The target is the bacterial small ribosomal subunit protein uS10.

Target sequence: MATKVPKKTKTSSKAKAAEEATAKLRIRVMAYESKILDLSVKQIIDTALRYDAKIQGPIPLPTEIKKYTVNRAAFVYKNAREQFEMRIHKRLIDILNPSAKVIEALTNMSLPSGVNIDVKMI

Starting minibinder sequence: SEYAREVARLRREAIRLMRRLMRLMSAGDPEFKDIVGEYLTVMRNGAGPRALRRVIRKLRRLIRENQ

Folding the sequences together gives this model.
């Protein structure tokens, strides 16, 4: 390497989101309705593609099912135990080497209510 | 509504700080990766003032350490 050590980088480098392929945004999108989930996924992908990002996915993740047993105090059914299911639909999207423009666009993007997102940069 | 104005103000500050941080830190830095994920998660989920202030404090600390 040259006498300018890359680690020091204070002499030449600037922080850039576009630095070499060492980063990706891993976005887990979750919703109780698959229709809202798919709309949100489409918005995320469209936004990233507008700024020329490479994308992997969307990958459907296993639906999480939560079951509840409810005591019948508020119900008229006799001798019945009620089980309720809540289904959490999930998708995974990876945005490769996100630029500063992509991060800013994701910050300002409008998503439907009822969508939860977990974002990690790897 | 005062709550909504506070949230809007905090969101604008977080955006400003994140833009500044992106000029200072490398995409390969583990601390940068952590804060980008946390920032996007908080900003997208409509977090309240407490979560926003936490992210802002972390952004300010990282800016100070890297400028």
């Amino acid at each position: 390497m040259a006498t300018k050590v890359p680690k020091k980088t204070k002499t030449s480098s600037k922080a850039k989101a576009a630095e070499e392929a060492t980063a990706k945004l891993r976005i887990r999108v979750m919703a109780y309705e698959s229709k809202i989930l798919d709309l949100s996924v489409k918005q995320i992908i469209d936004t990233a593609l507008r700024y020329d990002a490479k994308i992997q996915g969307p990958i459907p993740l296993p639906t999480e099912i939560k079951k509840y047993t409810v005591n019948r105090a508020a119900f008229v059914y006799k001798n019945a135990r009620e089980q309720f299911e809540m289904r959490i639909h999930k998708r995974l999207i990876d945005i490769l080497n996100p630029s500063a423009k992509v991060i800013e666009a994701l910050t300002n993007m409008s998503l439907p209510s009822g969508v939860n997102i977990d974002v990690k940069m790897i | 509504s005062e709550y909504a104005r506070e949230v809007a103000r905090l969101r604008r500050e977080a955006i400003r700080l994140m833009r500044r941080l992106m000029r200072l830190m490398s995409a390969g830095d583990p601390e940068f990766k952590d804060i980008v994920g946390e920032y996007l998660t908080v900003m997208r989920n409509g977090a309240g003032p407490r979560a926003l202030r936490r992210v802002i404090r972390k952004l300010r600390r990282l800016i100070r350490e890297n400028q």

Every structure and binding outcome here is a computed prediction, not a measurement.

Binder Ala27, in a loop, only grazes target Ala23 and Met121. Does Ala27→Met reduce the binder's affinity for the target?

Result: Yes, predicted affinity drops sharply. The mutant cannot be placed reliably on the target, which alanine's faint contacts do not explain. The starting design remains the current lead.

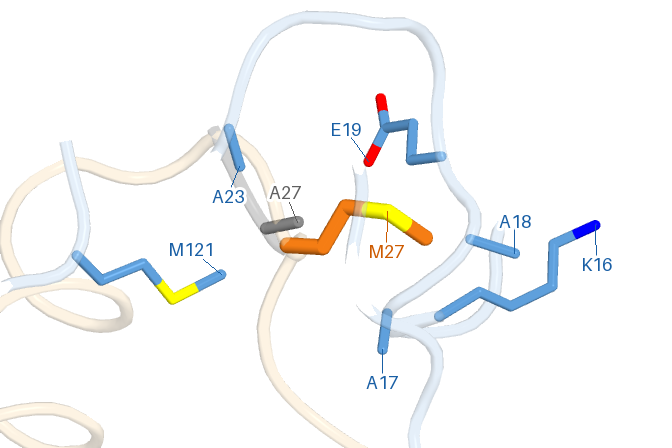
Ala27→Met overlaid on the earlier pose near target Ala23 and Met121, with the old side chain gray, the new one orange and target residues blue. Throughout, dashed lines are the polar contacts of just the one model drawn; the discussion ignores those that don't recur across predictions.

In the binder's second helix, Leu40 rests against target Leu25, Leu106 and Val119, while Arg44 touches target Ile117 and hydrogen-bonds to the backbone of Thr107 and Met109. Is binding worse or better with Leu40→Trp/Arg44→Ile?

Result: Far worse, by prediction, with no dependable bound arrangement. Tryptophan may be too bulky for leucine's hydrophobic site, but either substitution could be responsible.

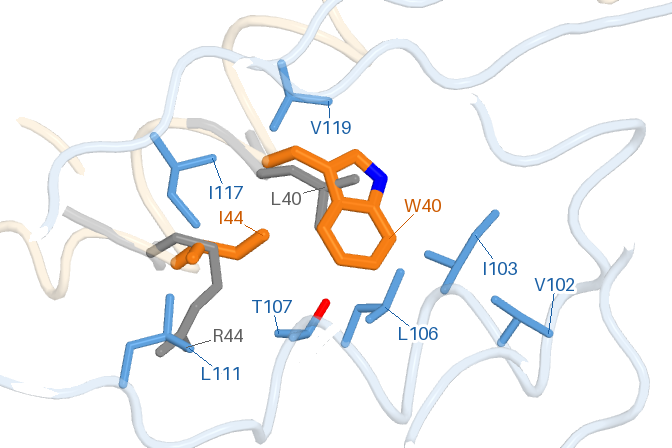
Leu40→Trp/Arg44→Ile beside target Leu106, Thr107, Ile117 and Val119.

In the binder's first helix, Arg19 lies against target Glu104 and forms a salt bridge with it, while Leu24 has no steady target contact. Is Arg19→Met/Leu24→Ile worth making?

Result: Probably not; binding is predicted to fall steeply. Met19 meets target Ala100, Ile103 and Glu104, and binder Arg11 gains a hydrogen bond to the target's Thr107 backbone, but binder Leu40 loses target Leu106. The new contacts may be poor compensation for the missing charge pair.

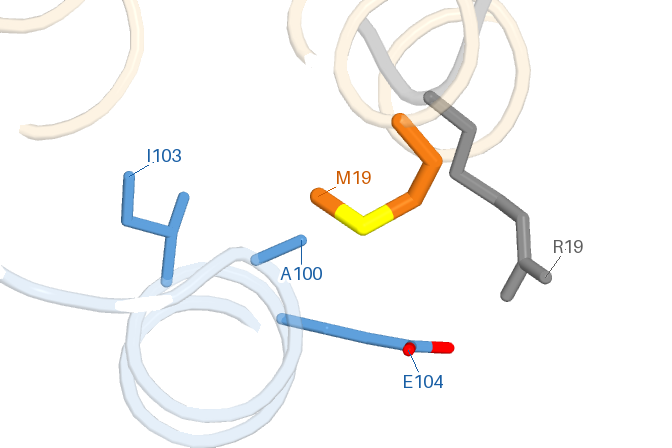
Arg19→Met beside target Ala100, Ile103 and Glu104.

Binder Leu40 sits among target Leu25, Leu106 and Val119. Does Leu40→Gly reduce affinity?

Result: Yes, a large loss is predicted, and no convincing complex emerges. Glycine probably leaves this hydrophobic patch unfilled, and its flexibility may also loosen the helix.

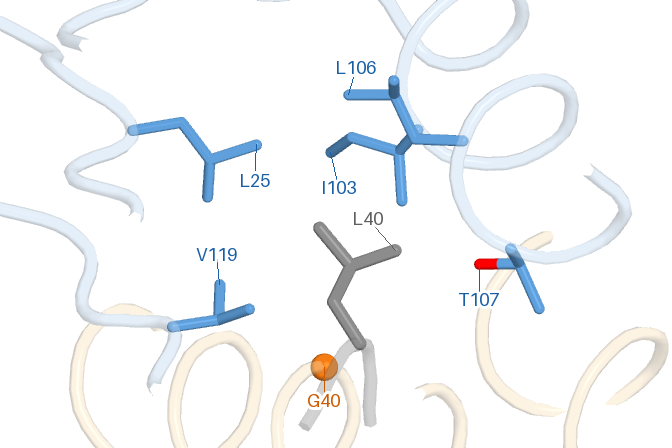
Leu40→Gly with target Leu25, Leu106 and Val119.

Binder Asn45, in the second helix, hydrogen-bonds to the backbone of target Ile117. Is binding worse or better with Asn45→Met?

Result: Worse, according to the prediction. Met45 lies against target Asn116 and Ile117, while binder Arg19 loses its packing against target Glu104. Methionine lacks asparagine's amide, which suggests that the backbone hydrogen bond is worth more here than added packing.

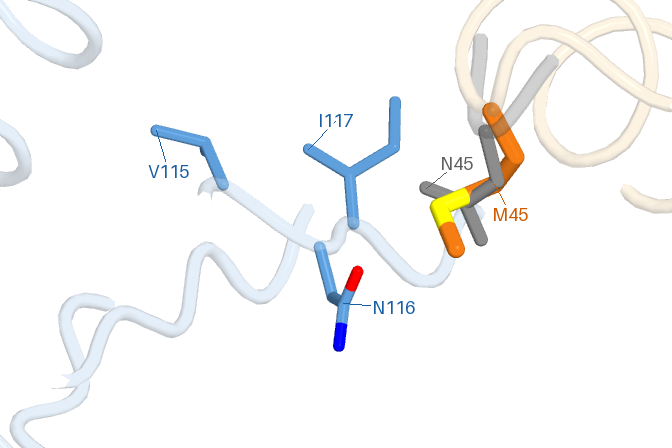
Asn45→Met near target Val115, Asn116 and Ile117.

Binder Arg19 pairs with target Glu104. Lys33, in the binder's second helix, hydrogen-bonds to the target's Thr22 backbone and touches its Met121 and Ile122. Is Arg19→Tyr/Lys33→Ile worthwhile?

Result: Probably not; much weaker binding is expected. The mutant has no trustworthy position on the target. Losing the salt bridge is one plausible cause, though the two substitutions cannot be judged separately.

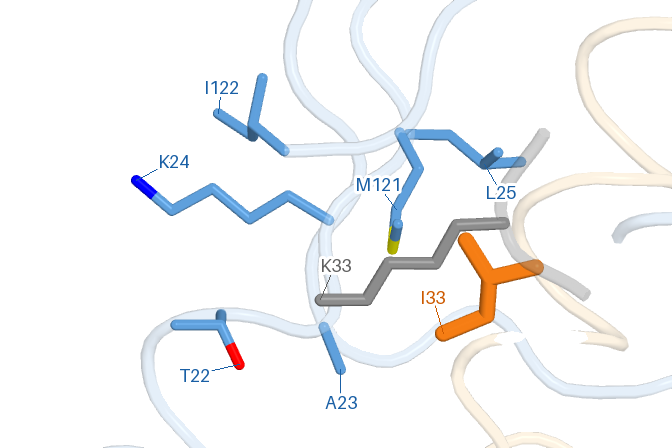
Lys33→Ile near target Thr22, Met121 and Ile122.

Binder Ala27 brushes target Ala23 and Met121, and binder Tyr39, in the second helix, leans on target Thr107 and hydrogen-bonds to it. Does Ala27→Ile/Tyr39→Gly reduce affinity?

Result: Yes, computed affinity decreases greatly, and the binder's placement becomes uncertain. Glycine removes both the ring and the hydroxyl of tyrosine, a likely cost, although Ile27 may contribute.

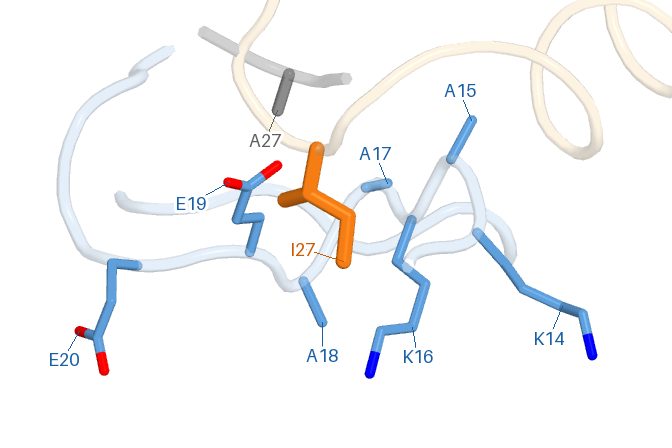
Ala27→Ile overlaid on the earlier pose, with target residues Lys14 through Glu20.

Binder Ala27 makes only light contact with target Ala23 and Met121, whereas binder Lys33 engages target Thr22, Met121 and Ile122. Is binding worse or better with Ala27→Met/Lys33→Gly?

Result: Better in the prediction, and this mutant becomes the current lead. Met27 settles against target Ser99, Ala100 and Ile103, while Gly33 just skims target Met121. Binder Val36 gains target Ile103, though binder Phe32 and Met43 lose target Met121 and Thr107, respectively. Since Ala27→Met alone fared badly, removing the lysine side chain may let the binder sit so that methionine reaches the target helix. Gly33 could also help in its own right.

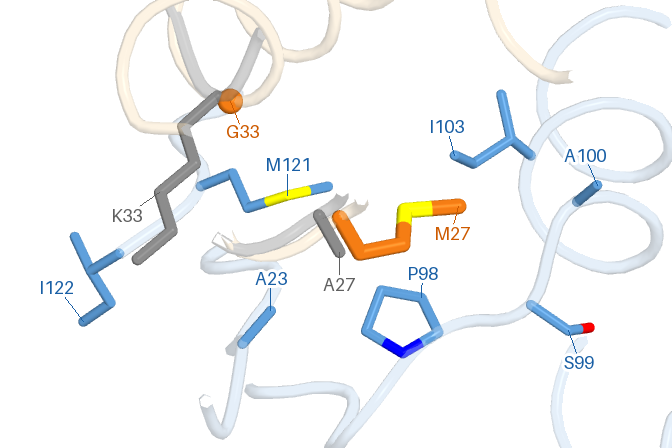
Ala27→Met/Lys33→Gly with target Ser99, Ala100, Ile103 and Met121.

In the current lead, Arg19 still pairs with target Glu104, and Asn45 bonds to the backbone of target Ile117. Is Arg19→His/Asn45→Tyr worth adding?

Result: Probably not; a large fall in binding is predicted. His19 keeps contact with Glu104 but trades the salt bridge for a hydrogen bond, and Tyr45 finds no steady partner. Histidine is mostly uncharged, so the mutant probably weakens one polar anchor while losing another.

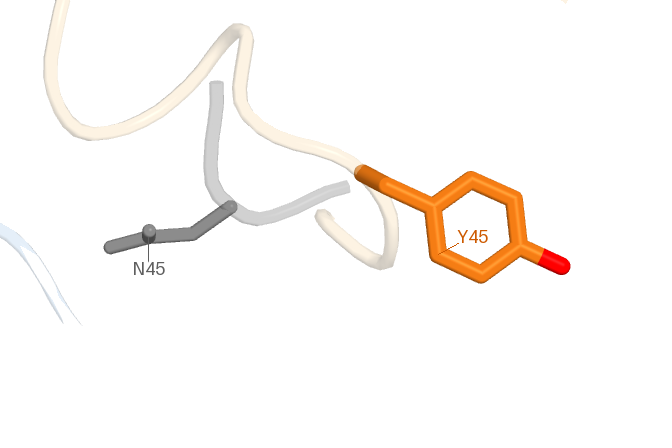
Asn45→Tyr with the earlier binder overlaid on the new pose and no target residue close enough to draw.

Binder Arg11, in the first helix, scarcely reaches target Thr107, and binder Thr41, in the second, hydrogen-bonds to the backbone of target Val119. Does Arg11→Phe/Thr41→Val reduce affinity?

Result: Yes, modelled affinity falls a long way, with no reliable bound structure. Valine resembles threonine in shape but lacks its hydroxyl, so a lost hydrogen bond is a reasonable suspect. Phe11 may share the blame.

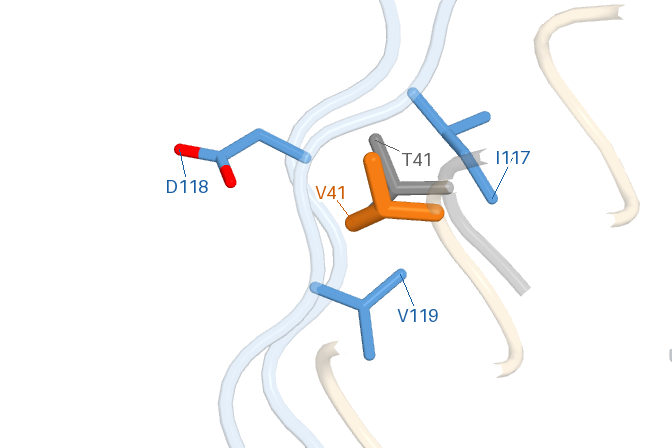
Thr41→Val beside target Ile117, Asp118 and Val119.

Binder Arg44 hydrogen-bonds to the target backbone at Thr107 and Met109 and lies along target Ile117. Is Arg44→Leu worth making?

Result: Probably, yes. A gain in binding is predicted, and Leu44 joins Met27 and Gly33 in the current lead. It nestles against target Leu111 and Ile117, a hydrophobic surface that seems to suit leucine better than a charged side chain. Binder Arg11 now bonds to the backbone of target Thr107, binder Met43 regains that residue, and binder Asn45 adds packing against target Ile117. The earlier loss with Ile44 may therefore reflect its companion Trp40, or isoleucine's different branching.

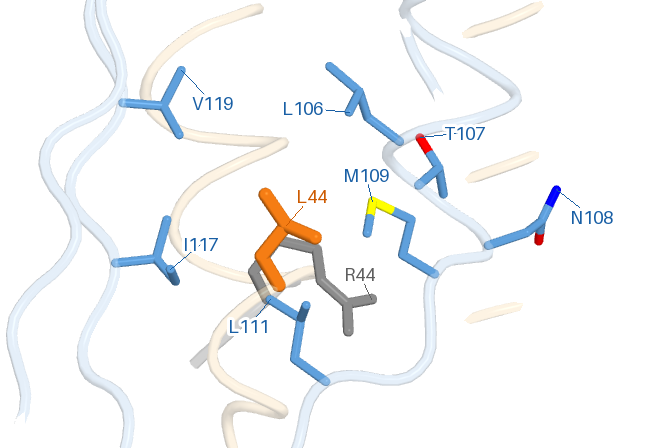
Arg44→Leu among target Thr107, Met109, Leu111 and Ile117.

Binder Arg11 holds the backbone of target Thr107, and binder Arg19 keeps its salt bridge to target Glu104. Is binding worse or better with Arg11→Ser/Arg19→Tyr?

Result: Much worse, as modelled. The binder shifts on the target, Ser11 has no lasting contact, and Tyr19 hardly meets Glu104. Serine is short and tyrosine is neutral, so the first helix probably loses the polar links that help position it.

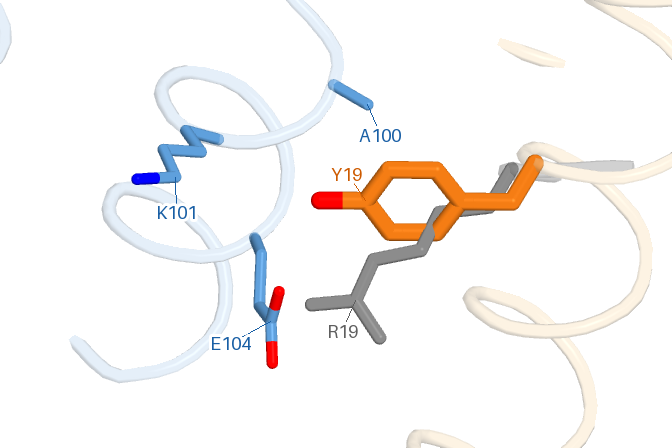
Arg19→Tyr near target Ala100, Lys101 and Glu104, with the earlier binder overlaid on the new pose.

In the binder's second helix, Met43 rests on target Thr107, and Asn45 touches target Ile117 and bonds to its backbone. Does Met43→Leu/Asn45→His reduce affinity?

Result: Yes, affinity is predicted to decrease. Leu43 only brushes Thr107, and His45 moves its hydrogen bond and packing to target Asn116. Leucine's shorter reach, the loss of the Ile117 bond, or both could account for the decline.

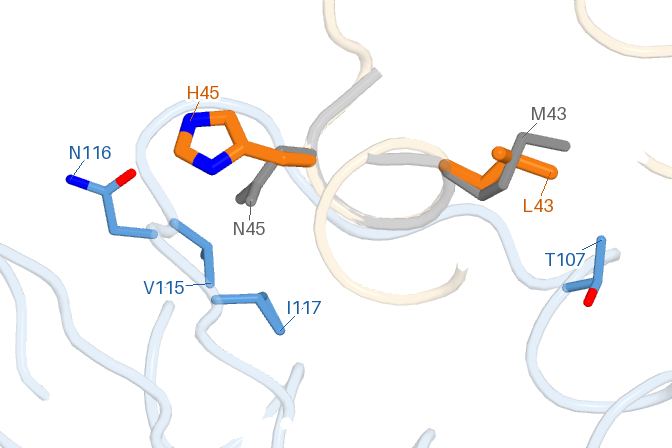
Met43→Leu/Asn45→His with target Thr107, Asn116 and Ile117.

Met27, in the binder's loop, now rests against target Ile103. Is binding worse or better with Met27→Tyr?

Result: Neither; predicted binding is about the same, and the current lead keeps methionine. Tyr27 contacts target Ile103 and Met121 and hydrogen-bonds to the backbone of target Ala100, but binder Val36 loses Ile103. The gains and the loss may roughly cancel.

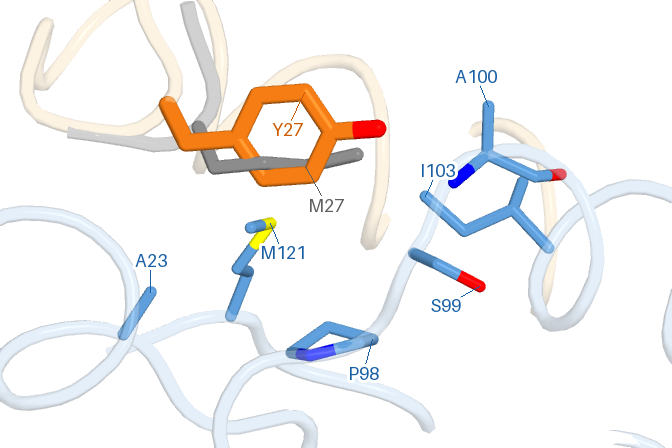
Met27→Tyr beside target Ala100, Ile103 and Met121.

Binder Glu38, in the second helix, only skims target Val119, while binder Asn45 holds target Ile117. Is Glu38→Leu/Asn45→Tyr worthwhile?

Result: Probably not; binding is expected to fall. Leu38 remains at the edge of Val119, and Tyr45 makes only glancing contact with target Val115 and Asn116. As with the other replacements for Asn45, the missing backbone hydrogen bond is a likely cost.

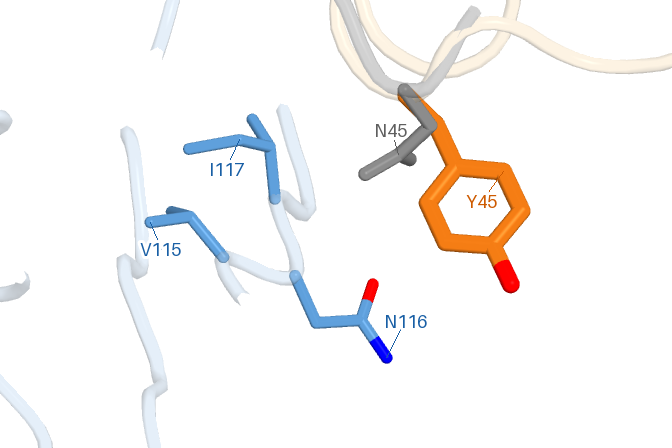
Asn45→Tyr near target Val115, Asn116 and Ile117.

Binder Gly37, in the second helix, lightly touches target Val119 and Lys120. Does Gly37→Phe reduce affinity?

Result: Yes, predicted affinity drops steeply, and no credible docking is found. There is probably too little room for a ring where the binder's helix passes the target strand.

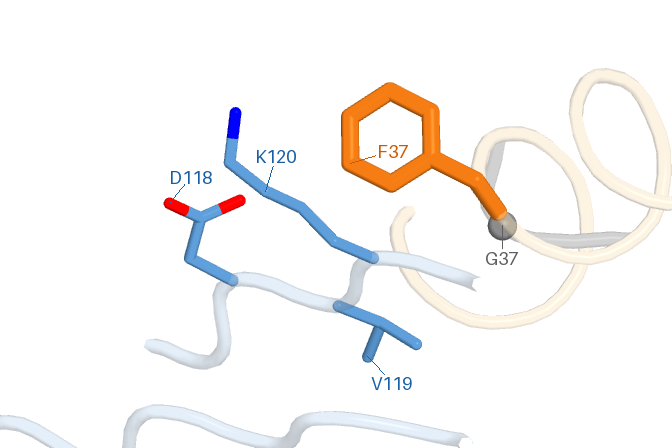
Gly37→Phe beside target Asp118, Val119 and Lys120.

Binder Arg19 pairs with target Glu104, and binder Val36, in the second helix, sits against target Ile103 and Met121. Is binding worse or better with Arg19→Gln/Val36→Lys?

Result: Worse, by prediction. Gln19 hydrogen-bonds to Glu104 without pairing charges. Lys36 keeps Met121, but both it and binder Met27 lose target Ile103. The lost salt bridge and a charge beside hydrophobic residues could each contribute.

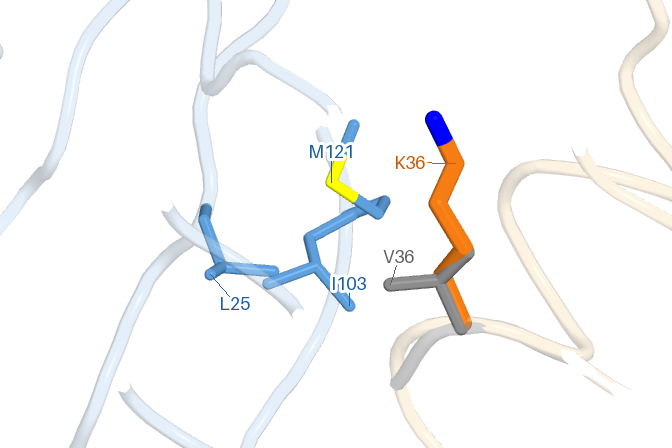
Val36→Lys with target Leu25, Ile103 and Met121.

Binder Tyr39 presses against target Thr107 and hydrogen-bonds to it. Is Tyr39→Gln worth making?

Result: Probably not; binding is predicted to fall sharply. Gln39 barely reaches Thr107, and a new contact between binder Leu40 and that target residue does not make up for it. A polar group alone seems insufficient here, probably because tyrosine's ring both supplies packing and holds the hydroxyl in place.

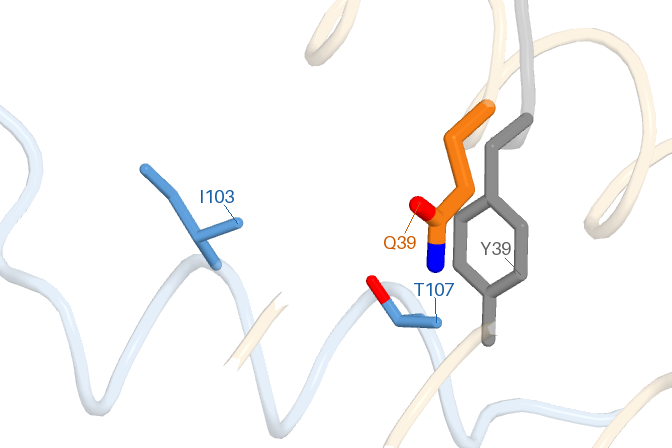
Tyr39→Gln near target Ile103 and Thr107.

The best design overall carries Ala27→Met/Lys33→Gly/Arg44→Leu. It is predicted to bind far better than the starting design, and its interface is modelled with confidence.

Final sequence: SEYAREVARLRREAIRLMRRLMRLMSMGDPEFGDIVGEYLTVMLNGAGPRALRRVIRKLRRLIRENQ

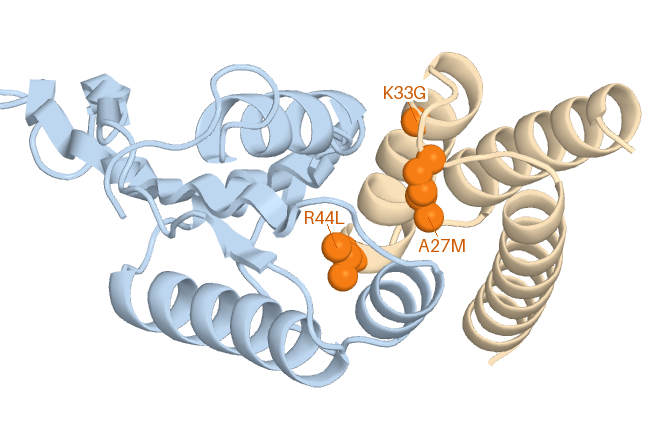
The whole final complex, with the target pale blue, the binder pale orange and the side chains that differ from the start as orange spheres.

What does this target want from a binder? The predictions favor a hydrophobic center of moderately sized side chains: binder Leu40 against target Leu25, Leu106 and Val119, Leu44 against target Leu111 and Ile117, and Val36 against target Ile103 and Met121. Methionine or tyrosine at binder position 27 also covers Ile103, with glycine at 33 alongside. Binder Met22 meets target Ala100 and Ile103, and binder Ile15 and Met43 meet target Thr107, though none of these three is tested alone.

Around that center, the predictions favor well-placed polar groups. On the target helix, binder Tyr39 and Arg11 hydrogen-bond to Thr107, and binder Arg19 supplies a positive charge for Glu104. Along the target strand, binder Thr41 and Asn45 bond to the backbone of Val119 and Ile117. The evidence is most direct for Tyr39 and Asn45, since the others change only in pairs.

The predictions argue against stripping the side chain from binder position 40, adding bulk at 37, replacing Tyr39 or Asn45, and introducing Met27 while Lys33 remains. Less directly, they also disfavor tryptophan at 40, lysine at 36 and a neutral residue at 19.